A binder for this site on the Ead/Ea22-like family protein faced a mixed chemical problem. Tyrosines, a tryptophan and an isoleucine projected from a helix, flanked by arginines and a loop with exposed backbone, so one surface had to cover nonpolar groups while accommodating polar ones. All structures and binding effects described here were computed, not measured.

Target sequence: MKKFKGTPGPWSGKDVRICRQDRAGLQLGFIMTNDENRVAECEANAHLIAAAPDLLEALQLAEKAMSEGRNVTYPEWYGVINKARAAISKALGEE

Starting antibody Fv: VH: QVQLQESGPGLVKPSQTLSLTCSFSGFSLTDPLEGVGWIRQPSGKGLEWLAHIFGNDGTIYNPSLKSRLTISKDTSKNQVSLKITSVTAADTAVYFCAHYVILLTAFAYWGQGTLVTVSS VL: DIQMTQSTSSLSASVGDRVTITCRASQSIDKTLNWYQQKPGKAVKLLIYYASYLQSGVPSRFSGSGSGTDYTLTISSLQQEDFATYFCQQFNPSSSTFGQGTKLEIK

The predicted pose of the binder on its target:
Amino acid sequence: MKKFKGTPGPWSGKDVRICRQDRAGLQLGFIMTNDENRVAECEANAHLIAAAPDLLEALQLAEKAMSEGRNVTYPEWYGVINKARAAISKALGEE
Amino acid sequence: QVQLQESGPGLVKPSQTLSLTCSFSGFSLTDPLEGVGWIRQPSGKGLEWLAHIFGNDGTIYNPSLKSRLTISKDTSKNQVSLKITSVTAADTAVYFCAHYVILLTAFAYWGQGTLVTVSS
Amino acid sequence: DIQMTQSTSSLSASVGDRVTITCRASQSIDKTLNWYQQKPGKAVKLLIYYASYLQSGVPSRFSGSGSGTDYTLTISSLQQEDFATYFCQQFNPSSSTFGQGTKLEIK
């Protein structure tokens, strides 16, 4: 079972939205809460979900590097590691 | 328990070649995620990176010194060597080797350093 | 090449003080920066990597922050063993550059 069960956006403190960052502005989802004490939690969830493409790409690059093993050069590892760091930072809202 | 120890000649005359050896334990320089770098520090001054060598034999050099530097390894002895040609008094410094952990992009463990003096 | 500048060469402080050491890059480096501690007679110690990640075994009173060109190392409550020289280091795939160092002395 691989079904995504997310809540569509947009989001804010009242709504938290997830969208493509392009000119079309396509909204992909959002997270909501009726509980004002959980707004910060919803914002954190939005950061994680919005980072999904970055996390997937970083994970694919890391898996490829581990598969290539001894053939992976330092510049390639540098790229893999820093892509992972950037994806994690985005997921945690540390931009 | 990564450990590194530098050894060198102590005193070198100008125009000669300086040869340094780093003996290490606690990791293997056959692993593509491991590296060893050389850094030097003139008395009372800051740190200057010189070169790296990695488990897949890749090397990188400080561009300002590249024409004078050669780094190499002997994985059977767990040793890394650095040669600096045509030395002058400006090459007088404490020389450190350090374990470069690629996953940290940092020099995680350092030797104690060895002083090399270039003097007539 | 990217130059790393630690504008303060020496800083005096007392045990218990909050201390901030700064490092400025000549261009934006996107957090590709490490912090090291050097004491006389001892091996250099990695404290912080990638601007803000704490190395294993380093006390939690040490923290790093910054972005773009401006980076800081903070010691929240200075201890006797923290008197040392602190270096920042920029890293990239082809080179590495250290700052000049900031010596932290007993006031």

Numbering runs sequentially along each chain. Antibody residues are marked heavy or light, and unmarked residues belong to the target.

At the start, heavy F54, I60, Y100 and I102 surrounded the target's Y74. Heavy L33 lay against W77, heavy L103 against I81, and light F91 and P93 against the target's Y78. CDR-H1 met R70, while CDR-H3 and CDR-L2 met R85. Each variant was compared with the working design, the best obtained up to that point.

## Variant 1: heavy L103I

Heavy L103I, in CDR-H3, was predicted to be harmless but no improvement, and was not kept. Isoleucine covered I81 as leucine had, and its backbone formed a hydrogen bond to R85. This contact apparently accepted either branching pattern in an aliphatic side chain.

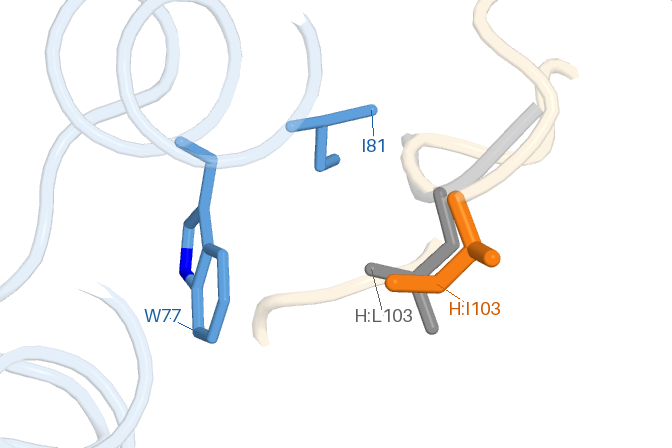
Heavy L103I beside W77 and I81, with the old side chain gray, the new one orange and target residues blue. Dashes in these pictures mark polar contacts in a single prediction; the description keeps to bonds found in a majority of the models.

## Variant 2: heavy G58E

The CDR-H2 edit heavy G58E was predicted to be helpful and entered the working design. Glycine had made no lasting contact, whereas glutamate lay along T73 and Y74 and hydrogen-bonded to the Y74 backbone. Glutamate suits such a role because its methylene groups can pack while its carboxylate accepts a bond from a backbone amide.

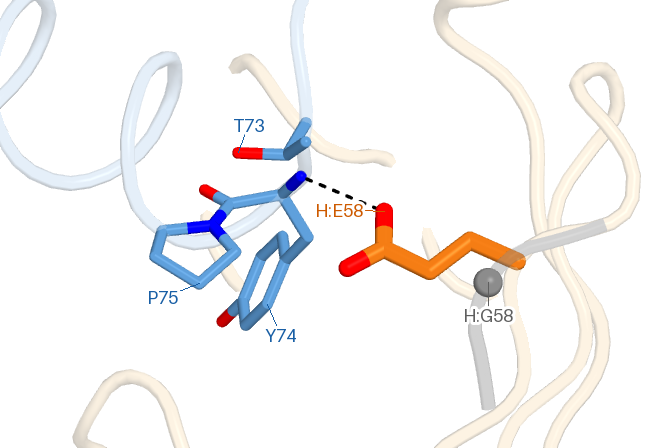
Heavy G58E with the target's T73, Y74 and P75.

## Variant 3: heavy T30S, light F91E/N92S

Together, heavy T30S and light F91E/N92S were predicted to be advantageous, and all were carried forward. In CDR-L3, light E91 exchanged the phenylalanine's packing against Y78 for hydrogen bonds, to Y74 through its side chain and to Y78 through its backbone. Light 92 remained peripheral, and heavy S30 in CDR-H1 preserved the backbone bond to R70, although heavy K73 now lay near that like charge. Polar pairing with the tyrosines was a plausible source of the gain, but no edit was tested alone.

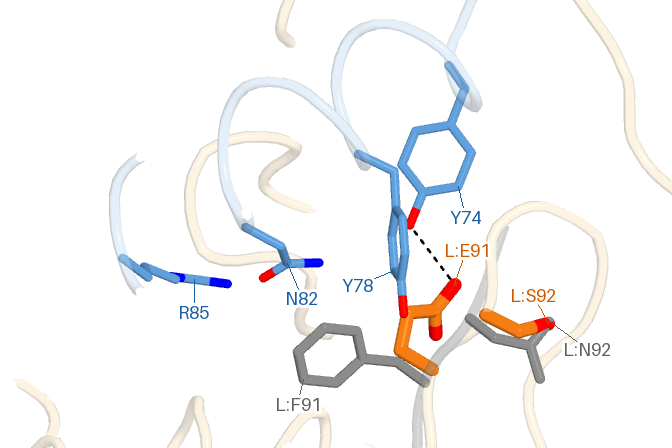
Light F91E/N92S with the target's Y74, Y78, N82 and R85.

## Variant 4: heavy E58S

Heavy E58S was predicted to be harmful, so glutamate stayed. Serine lost both the packing against T73 and Y74 and the bond to the Y74 backbone. Like glycine before it, it seemed too short to span the gap from CDR-H2, despite its ability to form hydrogen bonds.

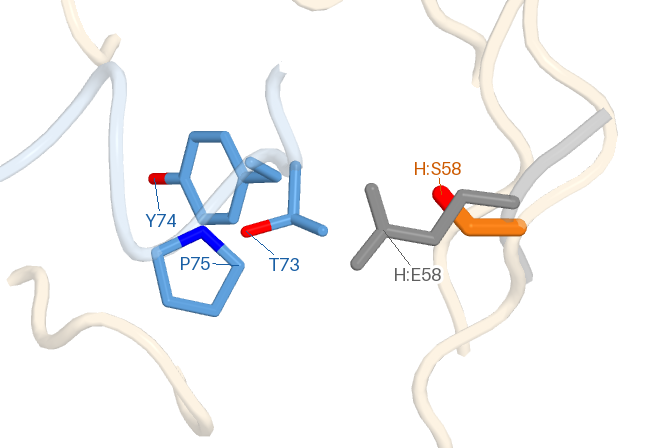
Heavy E58S beside the target's T73, Y74 and P75.

## Variant 5: heavy L33M, light S92I

Pairing heavy L33M with light S92I was predicted to be tolerated, leaving the working design unchanged. Methionine took over leucine's contact with W77 from CDR-H1. In CDR-L3, isoleucine rested on Y78, which serine had only grazed, and light P93 reached Y74. Heavy K73 also no longer sat near R70. These seemingly favorable changes did not explain the lack of improvement.

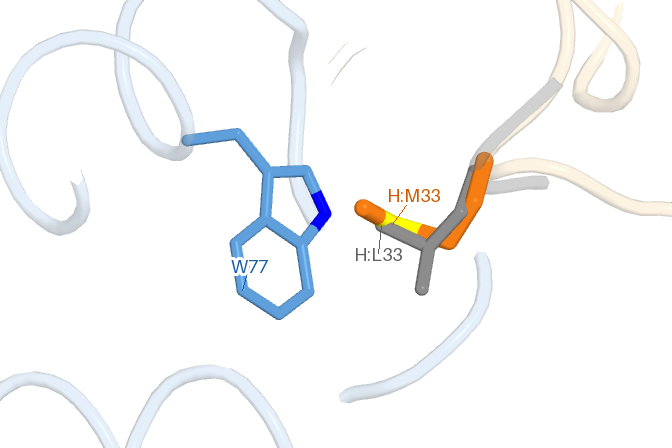
Heavy L33M next to the target's W77.

## Variant 6: heavy L33S, light K31Y/Y53D

Heavy L33S with light K31Y/Y53D was predicted to be damaging and was set aside. Serine gave up the contact with W77. Light 31, in CDR-L1, traded glancing contacts with S89 and E94 for one with E95, and light 53, in CDR-L2, lost its faint touch on R85. Uncovering the indole was the likeliest cost, since leucine and methionine both covered it, but the light edits may have contributed.

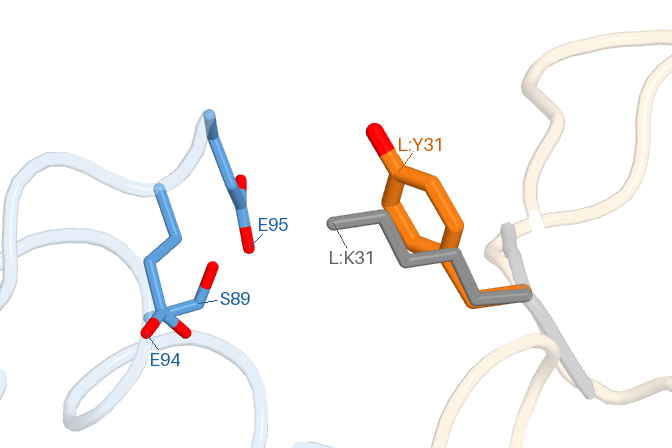
Light K31Y with the target's S89, E94 and E95.

## Variant 7: heavy T105M

In CDR-H3, heavy T105M was predicted to be neutral and was not adopted. Threonine had hydrogen-bonded to R85, while the longer methionine instead lay among Y74, Y78 and I81. The added nonpolar contact may have roughly repaid the lost polar one.

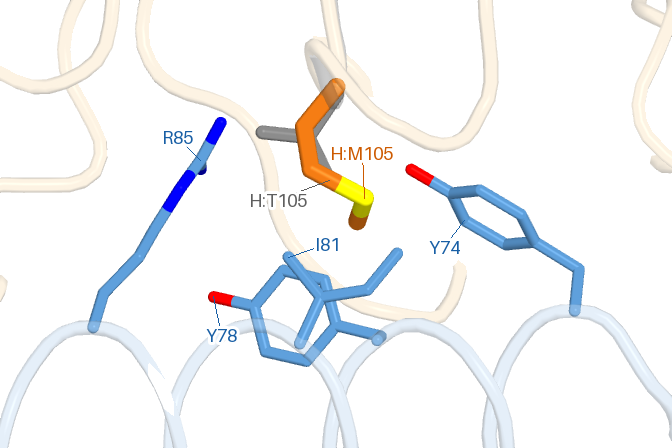
Heavy T105M among the target's Y74, Y78, I81 and R85.

## Variant 8: light Y53F/S92A

Light Y53F/S92A was predicted to be harmless, without displacing the working design. Each edit removed a hydroxyl at the margin of the interface. Light 53 still only brushed R85, and light 92 did the same with Y74 and Y78, while heavy T105 picked up contact with I81. Neither hydroxyl appeared important.

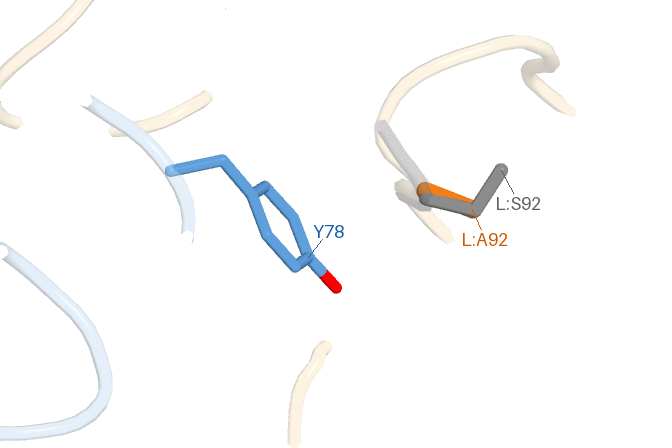
Light S92A near the target's Y78.

## Variant 9: heavy L33Y/N56D, light Y50N

The combination of heavy L33Y/N56D and light Y50N was predicted to be severely damaging and was dropped. Previously, heavy L33 had covered W77, light Y50 had lain against R85, and heavy N56 in CDR-H2 had touched R70 and bonded to the backbones of R70 and V72. The variant could not be placed reliably, so its contacts were unknown. Aspartate lacks asparagine's hydrogen-bond donor, which could matter beside backbone carbonyls, but crowding at W77 or loss of the ring on R85 was also possible.

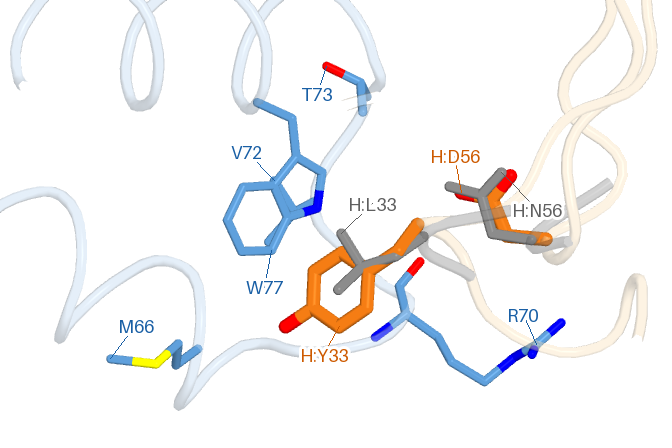
Heavy L33Y/N56D laid onto the earlier design's pose, with the target's M66, R70, V72, T73 and W77.

## Variant 10: heavy E58D/I102L, light T32F

Heavy E58D/I102L with light T32F was predicted to be very harmful and was also discarded. In the working design, heavy E58 reached the Y74 backbone, heavy I102 in CDR-H3 bridged Y74 and W77, and light T32 in CDR-L1 skimmed Y78 and N82. No trustworthy arrangement emerged for the variant. A shortened acid, a shifted branch or a bulky new ring could each have spoiled the fit.

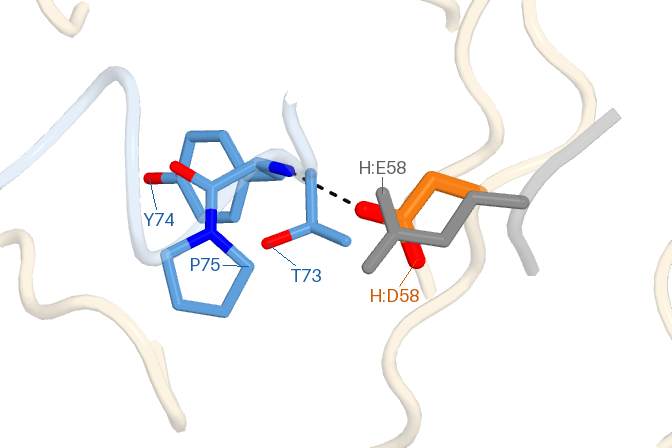
Heavy E58D with the target's T73, Y74 and P75.

## Variant 11: heavy T105L, light T32N

Heavy T105L and light T32N were jointly predicted to be helpful, and both joined the working design. Leucine surrendered threonine's bond to R85 and nestled against Y74, Y78 and I81. On the light chain, asparagine turned a marginal contact into packing against Y78 and hydrogen bonds to Y78 and N82, as befits an amide that both donates and accepts. Methionine at heavy 105 had made similar contacts without benefit, which hinted at a role for light N32, though leucine's shape might also have mattered.

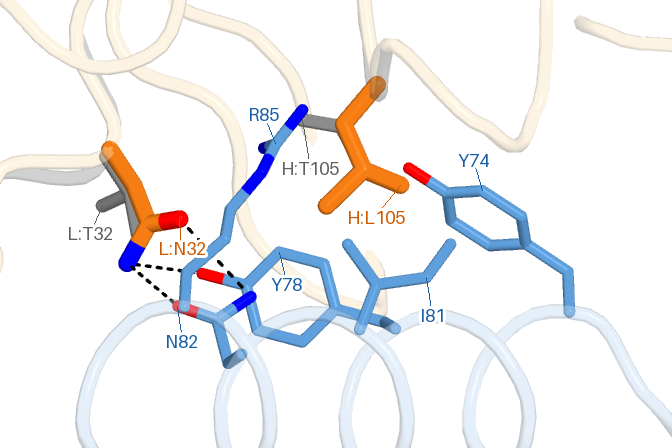
Heavy T105L and light T32N with the target's Y74, Y78, I81, N82 and R85.

## Variant 12: heavy L105F, light P93L

A variant carrying heavy L105F and light P93L was predicted to be strongly damaging and went no further. Heavy L105 had sat among Y74, Y78 and I81, and light P93 in CDR-L3 against P75 and Y78. The new complex was too uncertain to assign contacts. Phenylalanine may have overfilled the space, or removing proline may have loosened its loop.

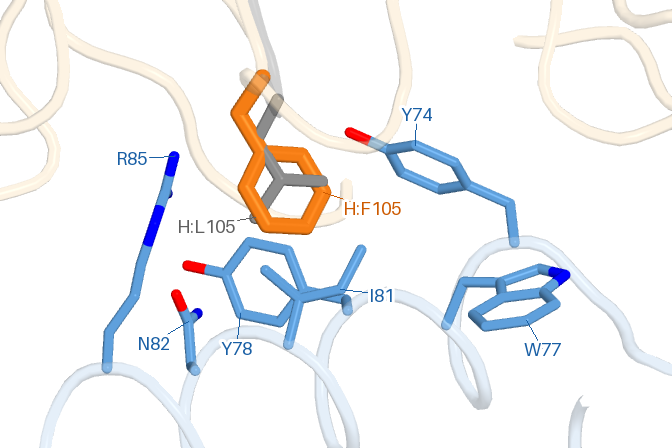
Heavy L105F amid the target's Y74, W77, Y78, I81, N82 and R85.

## Variant 13: light Y50W

Light Y50W, in CDR-L2, was predicted to be tolerated without benefit, so tyrosine remained. Both rings lay against R85. Aromatic faces pair well with arginine, and either ring seemed sufficient here.

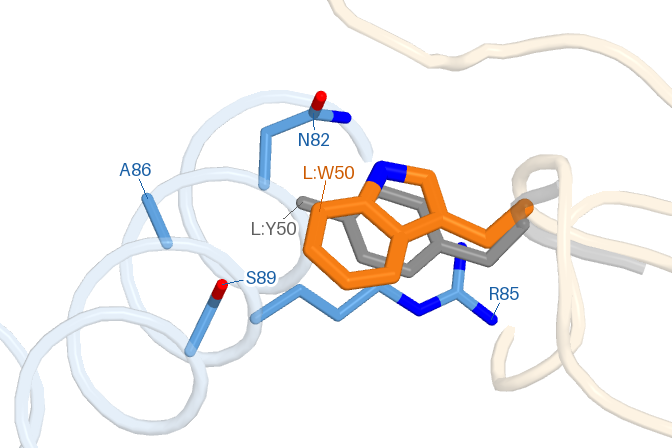
Light Y50W with the target's N82, R85, A86 and S89.

## Variant 14: heavy F54W/G55R/I102T

Heavy F54W/G55R/I102T was predicted to be highly harmful and was rejected. The edited positions kept their partners: tryptophan met Y74, threonine met Y74 and W77, and arginine lay against R70 and bonded to its backbone, replacing a bond from glycine's own backbone. The losses fell on CDR-H2 neighbors, as heavy N56 lost its packing against R70 and its bond to V72, and heavy I60 left Y74. The larger residues may have distorted that loop, and polar threonine may have suited the aromatic rings poorly.

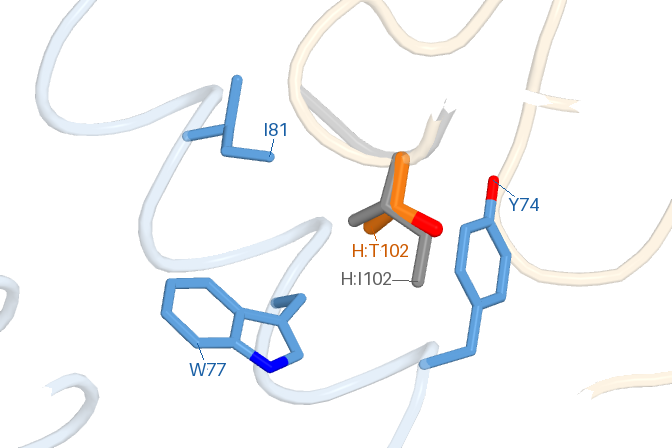
Heavy I102T beside the target's Y74, W77 and I81.

## Variant 15: heavy I60P, light Y50R

Heavy I60P combined with light Y50R was predicted to be harmful, and neither edit was retained. Proline lost isoleucine's contact with Y74, and heavy N56 let go of R70, suggesting a disturbed CDR-H2. Light R50 still lay against R85 but brought positive charges together. Either change could have accounted for the decline.

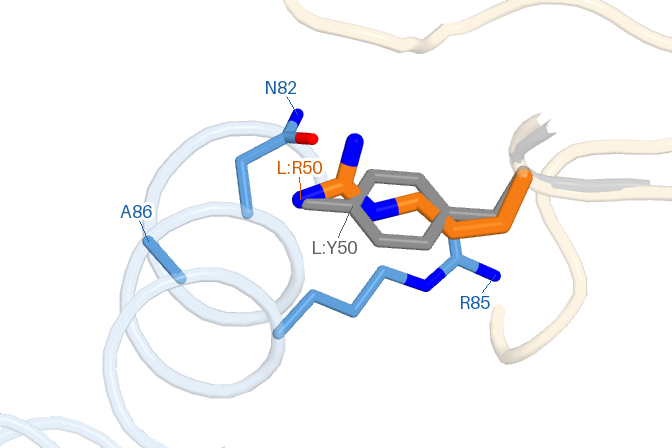
Light Y50R with the target's N82, R85 and A86.

## The resulting design

Variant 11 was the best overall, carrying heavy T30S/G58E/T105L and light T32N/F91E/N92S. It was predicted to be far better than the start, with moderate confidence in the modelled interface.

Final sequence: VH: QVQLQESGPGLVKPSQTLSLTCSFSGFSLSDPLEGVGWIRQPSGKGLEWLAHIFGNDETIYNPSLKSRLTISKDTSKNQVSLKITSVTAADTAVYFCAHYVILLLAFAYWGQGTLVTVSS VL: DIQMTQSTSSLSASVGDRVTITCRASQSIDKNLNWYQQKPGKAVKLLIYYASYLQSGVPSRFSGSGSGTDYTLTISSLQQEDFATYFCQQESPSSSTFGQGTKLEIK

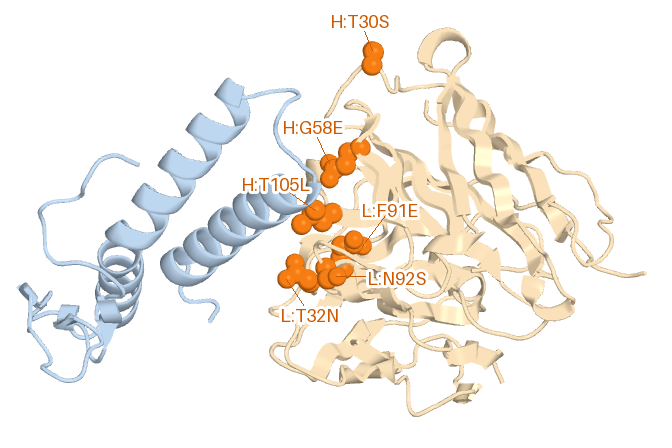
The whole final complex, with the target pale blue, the binder pale orange and side chains that differ from the start as orange spheres.

## What the target asked of a binder

The predictions favored nonpolar cover for the exposed helix. Heavy F54, I60, Y100 and I102 enclosed the target's Y74, leucine or methionine at heavy 33 covered W77, heavy L105 reached Y78 and I81, and light P93 met P75 and Y78. Around this core they favored polar groups of sufficient reach: glutamate at heavy 58 for the Y74 backbone, the only gain traced to a single edit, along with light E91 and N32 for the target's tyrosines and N82. At the flanks, heavy N56 held the loop backbone at R70 and V72, and an aromatic ring at light 50 faced R85. Light 53 and 92 allowed some variation.

The predictions disfavored glycine or serine at heavy 58. Less directly, because the edits came in groups, they argued against uncovering W77, adding bulk or proline to CDR-H2, replacing heavy N56, heavy I102 or light P93, placing large rings at heavy 105 or light 32, and setting a positive charge beside R85.